Q: The target is the YjbR protein from Lentzea, or possibly one domain of it.

Its sequence is: MTGTRKDDGRAPEWLHRLARERTRYEEQLGWPAWIVVGQRCLCMRTPGAVVVEQDVALRVVEAVPACGPALHRFDGNWVFLTSTAHVPEGNVRQGVTMLAWPVVELPDTEHSPRWAVAPAAHRPLPTAADVLAAIDLVRGAAAA

The starting antibody Fv, numbered sequentially along each chain, is: VH: EVQLQESGPSLVKPSQTLSLTCSVTGDTLTFDYWSWIRKFPGNKLEYMGYISQSGSTGYHPSLKSRISITRDTSKNQHYLQLSSVTTEDTATYYCANSDDGYWGEGTLVTVSA VL: DIVLTQSPATLSVTPGDSVSLSCRASQSVDGYLHWYQQKSHESPRLLIKYARLLDSGIPSRFSGSGSGTDFTLSINSVETEDFGMYFCQQSYGSNYTFGGGTKLEIK

Backbone model:
Amino acid sequence: MTGTRKDDGRAPEWLHRLARERTRYEEQLGWPAWIVVGQRCLCMRTPGAVVVEQDVALRVVEAVPACGPALHRFDGNWVFLTSTAHVPEGNVRQGVTMLAWPVVELPDTEHSPRWAVAPAAHRPLPTAADVLAAIDLVRGAAAA
Amino acid sequence: EVQLQESGPSLVKPSQTLSLTCSVTGDTLTFDYWSWIRKFPGNKLEYMGYISQSGSTGYHPSLKSRISITRDTSKNQHYLQLSSVTTEDTATYYCANSDDGYWGEGTLVTVSA
Amino acid sequence: DIVLTQSPATLSVTPGDSVSLSCRASQSVDGYLHWYQQKSHESPRLLIKYARLLDSGIPSRFSGSGSGTDFTLSINSVETEDFGMYFCQQSYGSNYTFGGGTKLEIK
Repeated sequence: MTGTRKDDGRAPEWLHRLARERTRYEEQLGWPAWIVVGQRCLCMRTPGAVVVEQDVALRVVEAVPACGPALHRFDGNWVFLTSTAHVPEGNVRQGVTMLAWPVVELPDTEHSPRWAVAPAAHRPLPTAADVLAAIDLVRGAAAA
Repeated sequence: EVQLQESGPSLVKPSQTLSLTCSVTGDTLTFDYWSWIRKFPGNKLEYMGYISQSGSTGYHPSLKSRISITRDTSKNQHYLQLSSVTTEDTATYYCANSDDGYWGEGTLVTVSA
Repeated sequence: DIVLTQSPATLSVTPGDSVSLSCRASQSVDGYLHWYQQKSHESPRLLIKYARLLDSGIPSRFSGSGSGTDFTLSINSVETEDFGMYFCQQSYGSNYTFGGGTKLEIK
């Protein structure tokens, strides 16, 4: 290996951008994100998540705007980040997936995924129970 | 079940530092924020500040020069220090995990000469 | 600071009445508004999270509504154990604040 190979090796702009965004997440939120170079994305492991289809998620955010943060994924599903790795017993719901310690892709630009509800350092994550209650609220209201 | 218990002195002299400990026991449900709130005579509540799971803090602006909230995650404890107290700091002090609805019983601290 | 103004300051009612308590924010808090009850000689008790979500174990006669700047806590058919202080609290801003409270008292 010679030093001349590094003369061509200026890091791509997308990598500089991801590095800046990683620093922003770590400094502003305390979130230990990492770069996945092959995917050109930022990732983080979170205690929990609730995944639900867009139609339900839109109604949840409309009815309970603070029920987040939430990611709008490229597949149309939304991912509500939660502070609980443990799912309360008896919480099976149609079309709702509960995840323990998932790895999630973080937004780094205008590209997918995107924040439907943005995080903030002063706002703790809701519990999985809170997100489920919001889902029940919008499903119960629709049924009535 | 999560339980919170405040501990520390009930009487503090003016100009001293008020130091309180919150001990958390039981099943921990979340990676939550821990808060200190106080209730003055006359039923007024003040949110003093919080410490997040990452160690980030936020303080009421009127207290920012005098307050410190810290934690020891290995002991499951968080701490309030309020320096340069006056009689105006006499209140019942609560620790809480407010987003999950868990509160301590509160401890009355009187600041008196 | 985001100021929360609760009205009325005192509300005198007879058990069985239905009531609404108001909380108005000096700027939008979106849905980051929570309601607490504090009865005499007790610690505050969380009733409503995020404006609308009833906390676990809270009776269904309690409900919350509103978004942005105007929020309401409703109690359908007040019971004798409901008398006490009610506070709203916002977590939208970096400095959390409480409202001044509404005292619910027997007429």

Where does it sit?

A: It covers the target loop from Ala121 to Pro126, the helix bearing Asp130, and patches around Pro47, Ala66 and Ser83. All structures and outcomes here are computed, not measured.

Q: Heavy-chain Leu29 grazes target Ser83 and Thr84. What does p.Leu29Phe do?

A: Predicted binding is about the same, so leucine stays. Phenylalanine brushes target Pro47 instead, apparently finding no snug fit, and light-chain Tyr50 loses target Pro126.

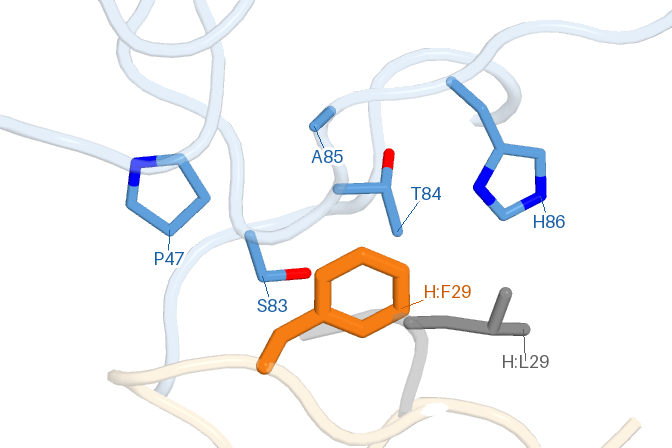
Heavy-chain p.Leu29Phe (old side chain gray, new orange) is overlaid near target Pro47, Ser83 and Thr84 (blue). Only one of the repeated predictions is pictured each time, with dashes for its possible hydrogen bonds; the description keeps to bonds found in a majority of the models.

Q: Light-chain Tyr92 lies against target Arg123, and its backbone hydrogen-bonds to that residue and His122. How does p.Tyr92Lys fare?

A: It outperforms the start in silico and becomes the current lead. Lysine keeps the backbone bonds without the packing, while light-chain Tyr32 gains a hydrogen bond to target Arg123, and light-chain Ser91 gains backbone bonds to both target residues. Removing the ring may let these neighbors settle closer.

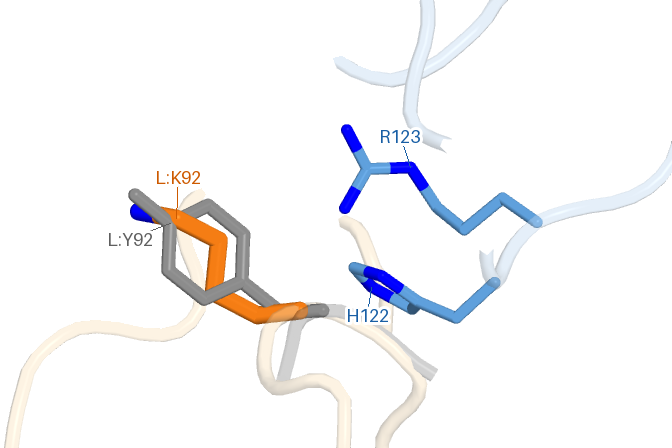
Light-chain p.Tyr92Lys is shown with target His122 and Arg123.

Q: What about heavy-chain p.Tyr33Lys/light-chain p.Arg52Gln? The tyrosine hydrogen-bonds to target Ala121's backbone and rests on Arg123 and Pro124. The arginine bonds to target Ala63's backbone and touches Leu137.

A: Predicted binding is far weaker, with no reliable pose, so neither is kept. Lysine near target Arg123 could be repelled, but either replacement might be responsible.

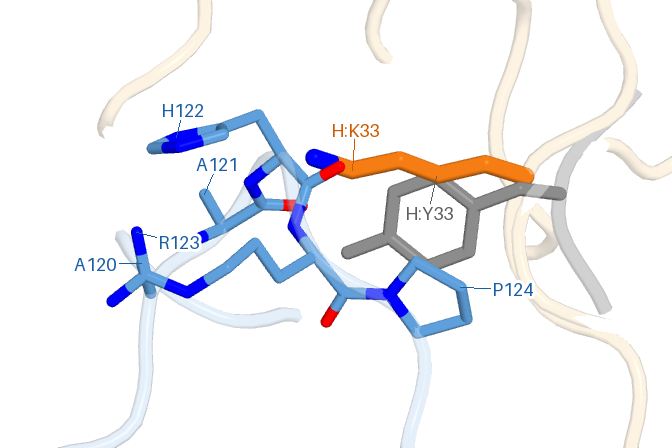
Heavy-chain p.Tyr33Lys is overlaid on the earlier pose beside target Ala121 to Pro124.

Q: Light-chain Tyr50 rests against target Ala66 and Pro126. What happens with p.Tyr50Thr?

A: The variant is far inferior by the score and cannot be placed with confidence. Threonine is probably too short to cover these nonpolar residues.

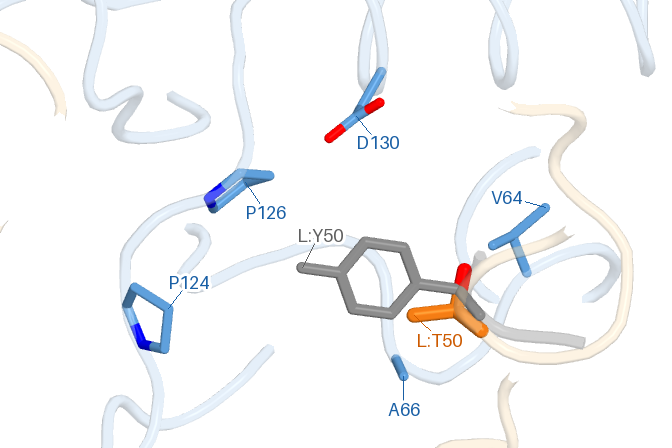
Light-chain p.Tyr50Thr is overlaid on the earlier pose near target Ala66 and Pro126.

Q: Heavy-chain Thr30 skims target Ser83, and heavy-chain Gln53 has no consistent partner. What comes of p.Thr30Gly/p.Gln53Tyr?

A: This variant is predicted to bind more tightly and becomes the current lead. The tyrosine lies on target Gly30 and hydrogen-bonds to Trp31 and the Leu29 backbone, while the new glycine makes only glancing contact. Heavy-chain Leu29 now packs against target Ser83 and Thr84, and heavy-chain Phe31 against target Met44. Tyrosine plausibly adds an anchor and glycine may relax its loop, but their contributions are not separated.

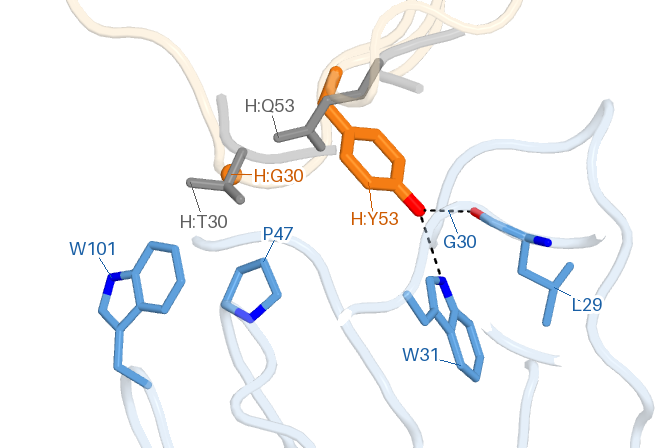
Heavy-chain p.Thr30Gly/p.Gln53Tyr is shown with target Leu29, Gly30, Trp31 and Pro47.

Q: Heavy-chain Asp99 just reaches target Pro124, Leu125 and Thr127. And p.Asp99Gln?

A: Predicted binding is stronger, making this the current lead. Glutamine settles on target Pro124, and heavy-chain Asp27 meets target His86, though light-chain Arg52 loses its packing on target Ala63. A longer, uncharged side chain likely suits this largely nonpolar spot.

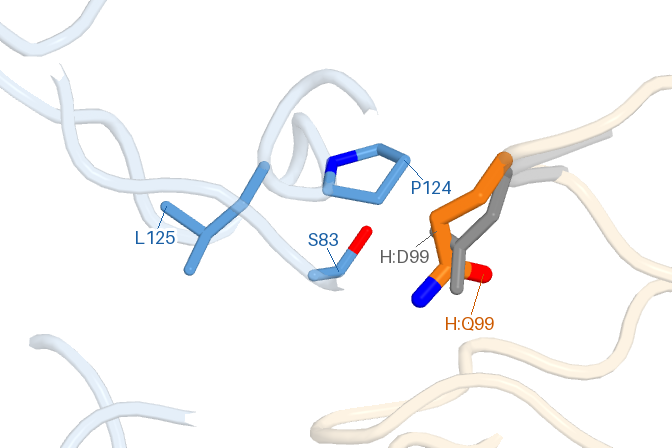
Heavy-chain p.Asp99Gln is shown with target Ser83, Pro124 and Leu125.

Q: Light-chain Ser94 touches target His122. What does p.Ser94Lys change?

A: It underperforms in silico, so serine stays. Lysine still touches the histidine, while heavy-chain Asp27 loses target His86. The contacts do not clearly explain the decline.

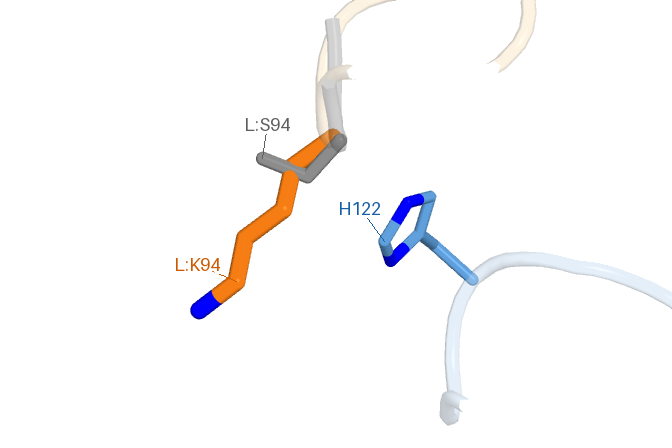
Light-chain p.Ser94Lys is shown beside target His122.

Q: Light-chain Gly93 hardly meets target His122. How does p.Gly93Leu compare?

A: It is about level by the score and is not kept. Leucine also only grazes the histidine, so its bulk seems to add little. Heavy-chain Tyr33 gains packing on target Arg123, while contacts with target Gly30, Ser83 and His86 are lost.

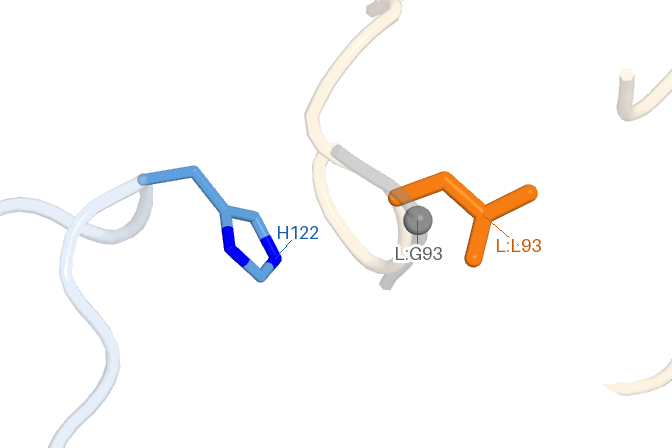
Light-chain p.Gly93Leu is shown beside target His122.

Q: Heavy-chain Ser54 sits against target Gly30. What about the combination heavy-chain p.Ser54Thr/light-chain p.Gly93Leu?

A: The pair is predicted to be harmless, but the current lead stands. Threonine keeps serine's contact and leucine again skims target His122, suggesting that both positions have room but little to gain from these side chains.

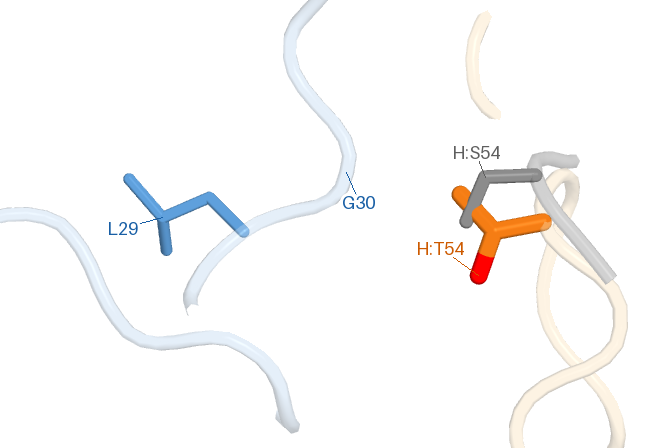
Heavy-chain p.Ser54Thr is shown with target Leu29 and Gly30.

Q: Heavy-chain Tyr53 covers target Gly30 and hydrogen-bonds to Leu29 and Trp31. What follows from p.Tyr53Phe?

A: The variant is predicted to bind far more weakly, and its placement is uncertain. Only the hydroxyl is removed, which suggests that its hydrogen bonding secures this edge of the interface.

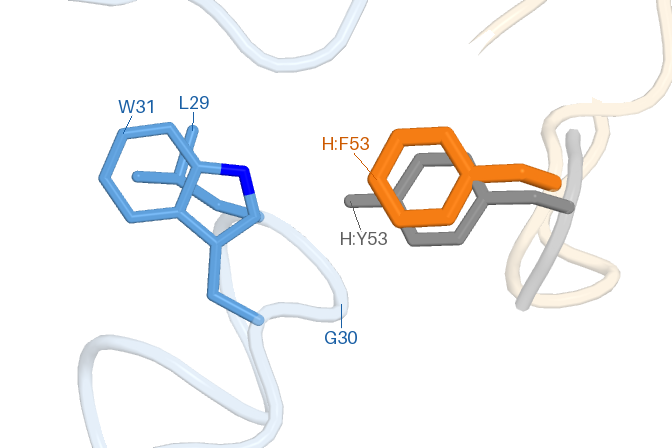
Heavy-chain p.Tyr53Phe is overlaid on the earlier pose by target Leu29, Gly30 and Trp31.

Q: Light-chain Lys92 bonds through its backbone to target His122 and Arg123. How does p.Lys92Thr do?

A: It is predicted to be very harmful. The pose shifts, leaving threonine loosely near target Leu99 to Pro102, and heavy-chain contacts with target Ser83, His86 and Pro124 disappear. Unlike tyrosine and lysine, threonine branches next to the backbone, which may distort the loop that makes those bonds.

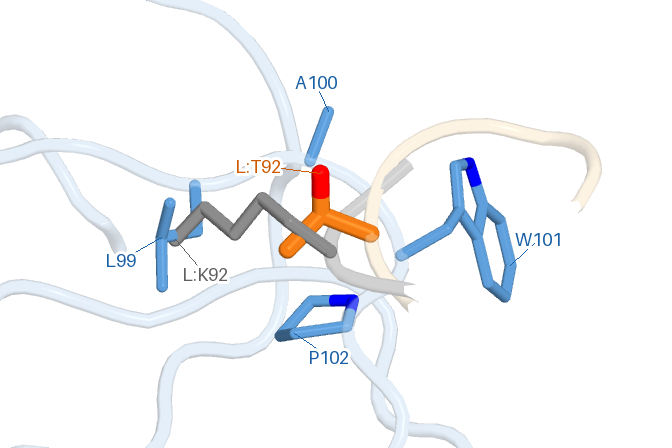
Light-chain p.Lys92Thr is shown near target Leu99 to Pro102, with the old binder laid onto the new pose.

Q: Heavy-chain Gln99 rests on target Pro124. What about p.Gln99Met?

A: Predicted binding hardly changes, and glutamine stays. Methionine covers the same proline, supporting the idea that reach and neutrality matter more than the amide. Heavy-chain Asp27 loses target His86, so that contact appears dispensable.

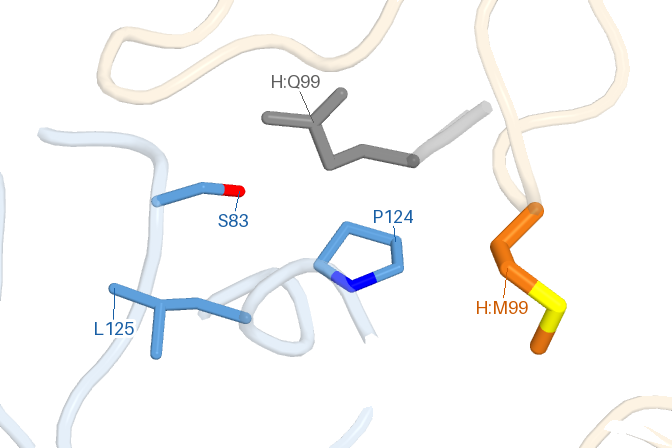
Heavy-chain p.Gln99Met is shown with target Ser83, Pro124 and Leu125.

Q: Light-chain Tyr96 presses against target His122 and hydrogen-bonds to its backbone. What does p.Tyr96Arg do?

A: It greatly underperforms in silico, yielding no trustworthy pose. Flexible arginine probably cannot reproduce the ring's fit, and it would bring positive charge near target Arg123.

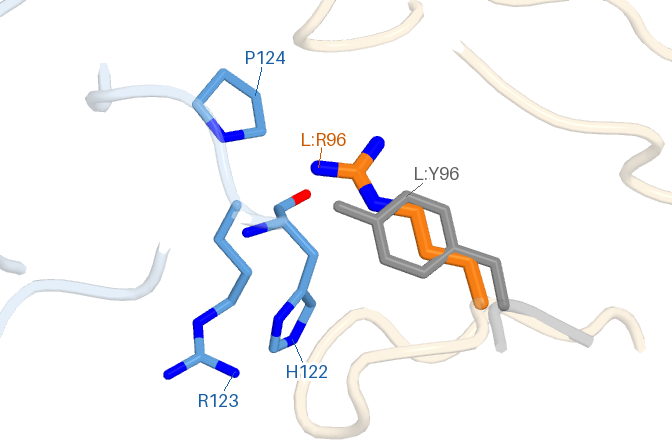
Light-chain p.Tyr96Arg is overlaid on the earlier pose beside target His122, Arg123 and Pro124.

Q: Heavy-chain Tyr50 also contacts target His122. And p.Tyr50Val?

A: Predicted binding is much weaker, and no dependable arrangement emerges. Valine likely falls short of the histidine, removing part of its aromatic enclosure.

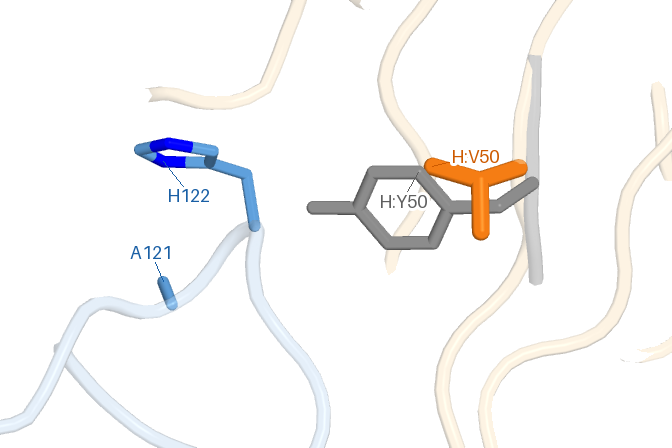
Heavy-chain p.Tyr50Val is overlaid on the earlier pose near target Ala121 and His122.

Q: Heavy-chain Tyr33 lies along target Ala121, His122 and Pro124, bonding to the alanine's backbone. Light-chain Ser91 touches target Arg123 and makes backbone bonds to it and His122. How does heavy-chain p.Tyr33Phe/light-chain p.Ser91Asp fare?

A: It roughly ties the current lead by the score and is not adopted. Phenylalanine loses the hydrogen bond but covers target His122 to Pro124, and aspartate preserves serine's contacts. The ring may matter more than the hydroxyl here, although the replacements could offset each other.

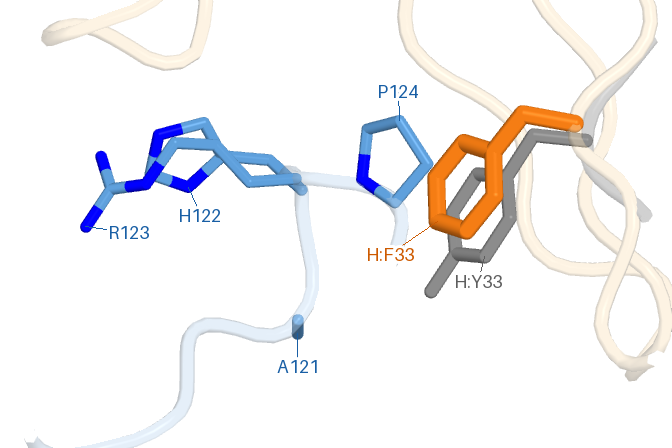
Heavy-chain p.Tyr33Phe is shown with target Ala121 to Pro124.

Q: Which design is best overall?

A: The one combining light-chain p.Tyr92Lys with heavy-chain p.Thr30Gly/p.Gln53Tyr/p.Asp99Gln. It has a confidently modelled interface and is predicted to bind far more tightly than the start.

Its sequence is: VH: EVQLQESGPSLVKPSQTLSLTCSVTGDTLGFDYWSWIRKFPGNKLEYMGYISYSGSTGYHPSLKSRISITRDTSKNQHYLQLSSVTTEDTATYYCANSQDGYWGEGTLVTVSA VL: DIVLTQSPATLSVTPGDSVSLSCRASQSVDGYLHWYQQKSHESPRLLIKYARLLDSGIPSRFSGSGSGTDFTLSINSVETEDFGMYFCQQSKGSNYTFGGGTKLEIK

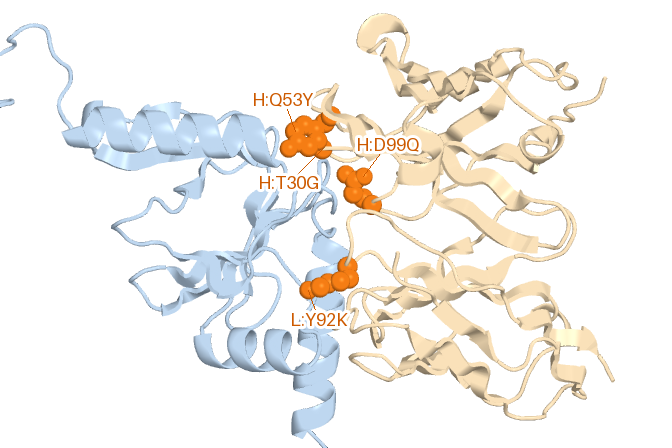
The final complex shows the target in pale blue, the binder in pale orange and the replaced side chains as orange spheres.

Q: What does this target want from a binder?

A: The predictions favor aromatic rings along the target's Ala121 to Pro126 loop, supplied by heavy-chain Tyr33 and Tyr50 and light-chain Tyr50 and Tyr96. They also favor backbone hydrogen bonds from light-chain positions 91 and 92, with lysine at 92. Heavy-chain position 99 does best with a long, neutral side chain against target Pro124, and heavy-chain 53 with tyrosine bonding to target Leu29 and Trp31, here accompanied by heavy-chain Gly30. Light-chain Lys49 forms a salt bridge with target Asp130, and light-chain Leu53 covers the same helix, though neither is varied.

The predictions argue against shrinking Tyr50 in either chain, removing the heavy-chain Tyr53 hydroxyl, or giving the light chain threonine at 92, lysine at 94 or arginine at 96.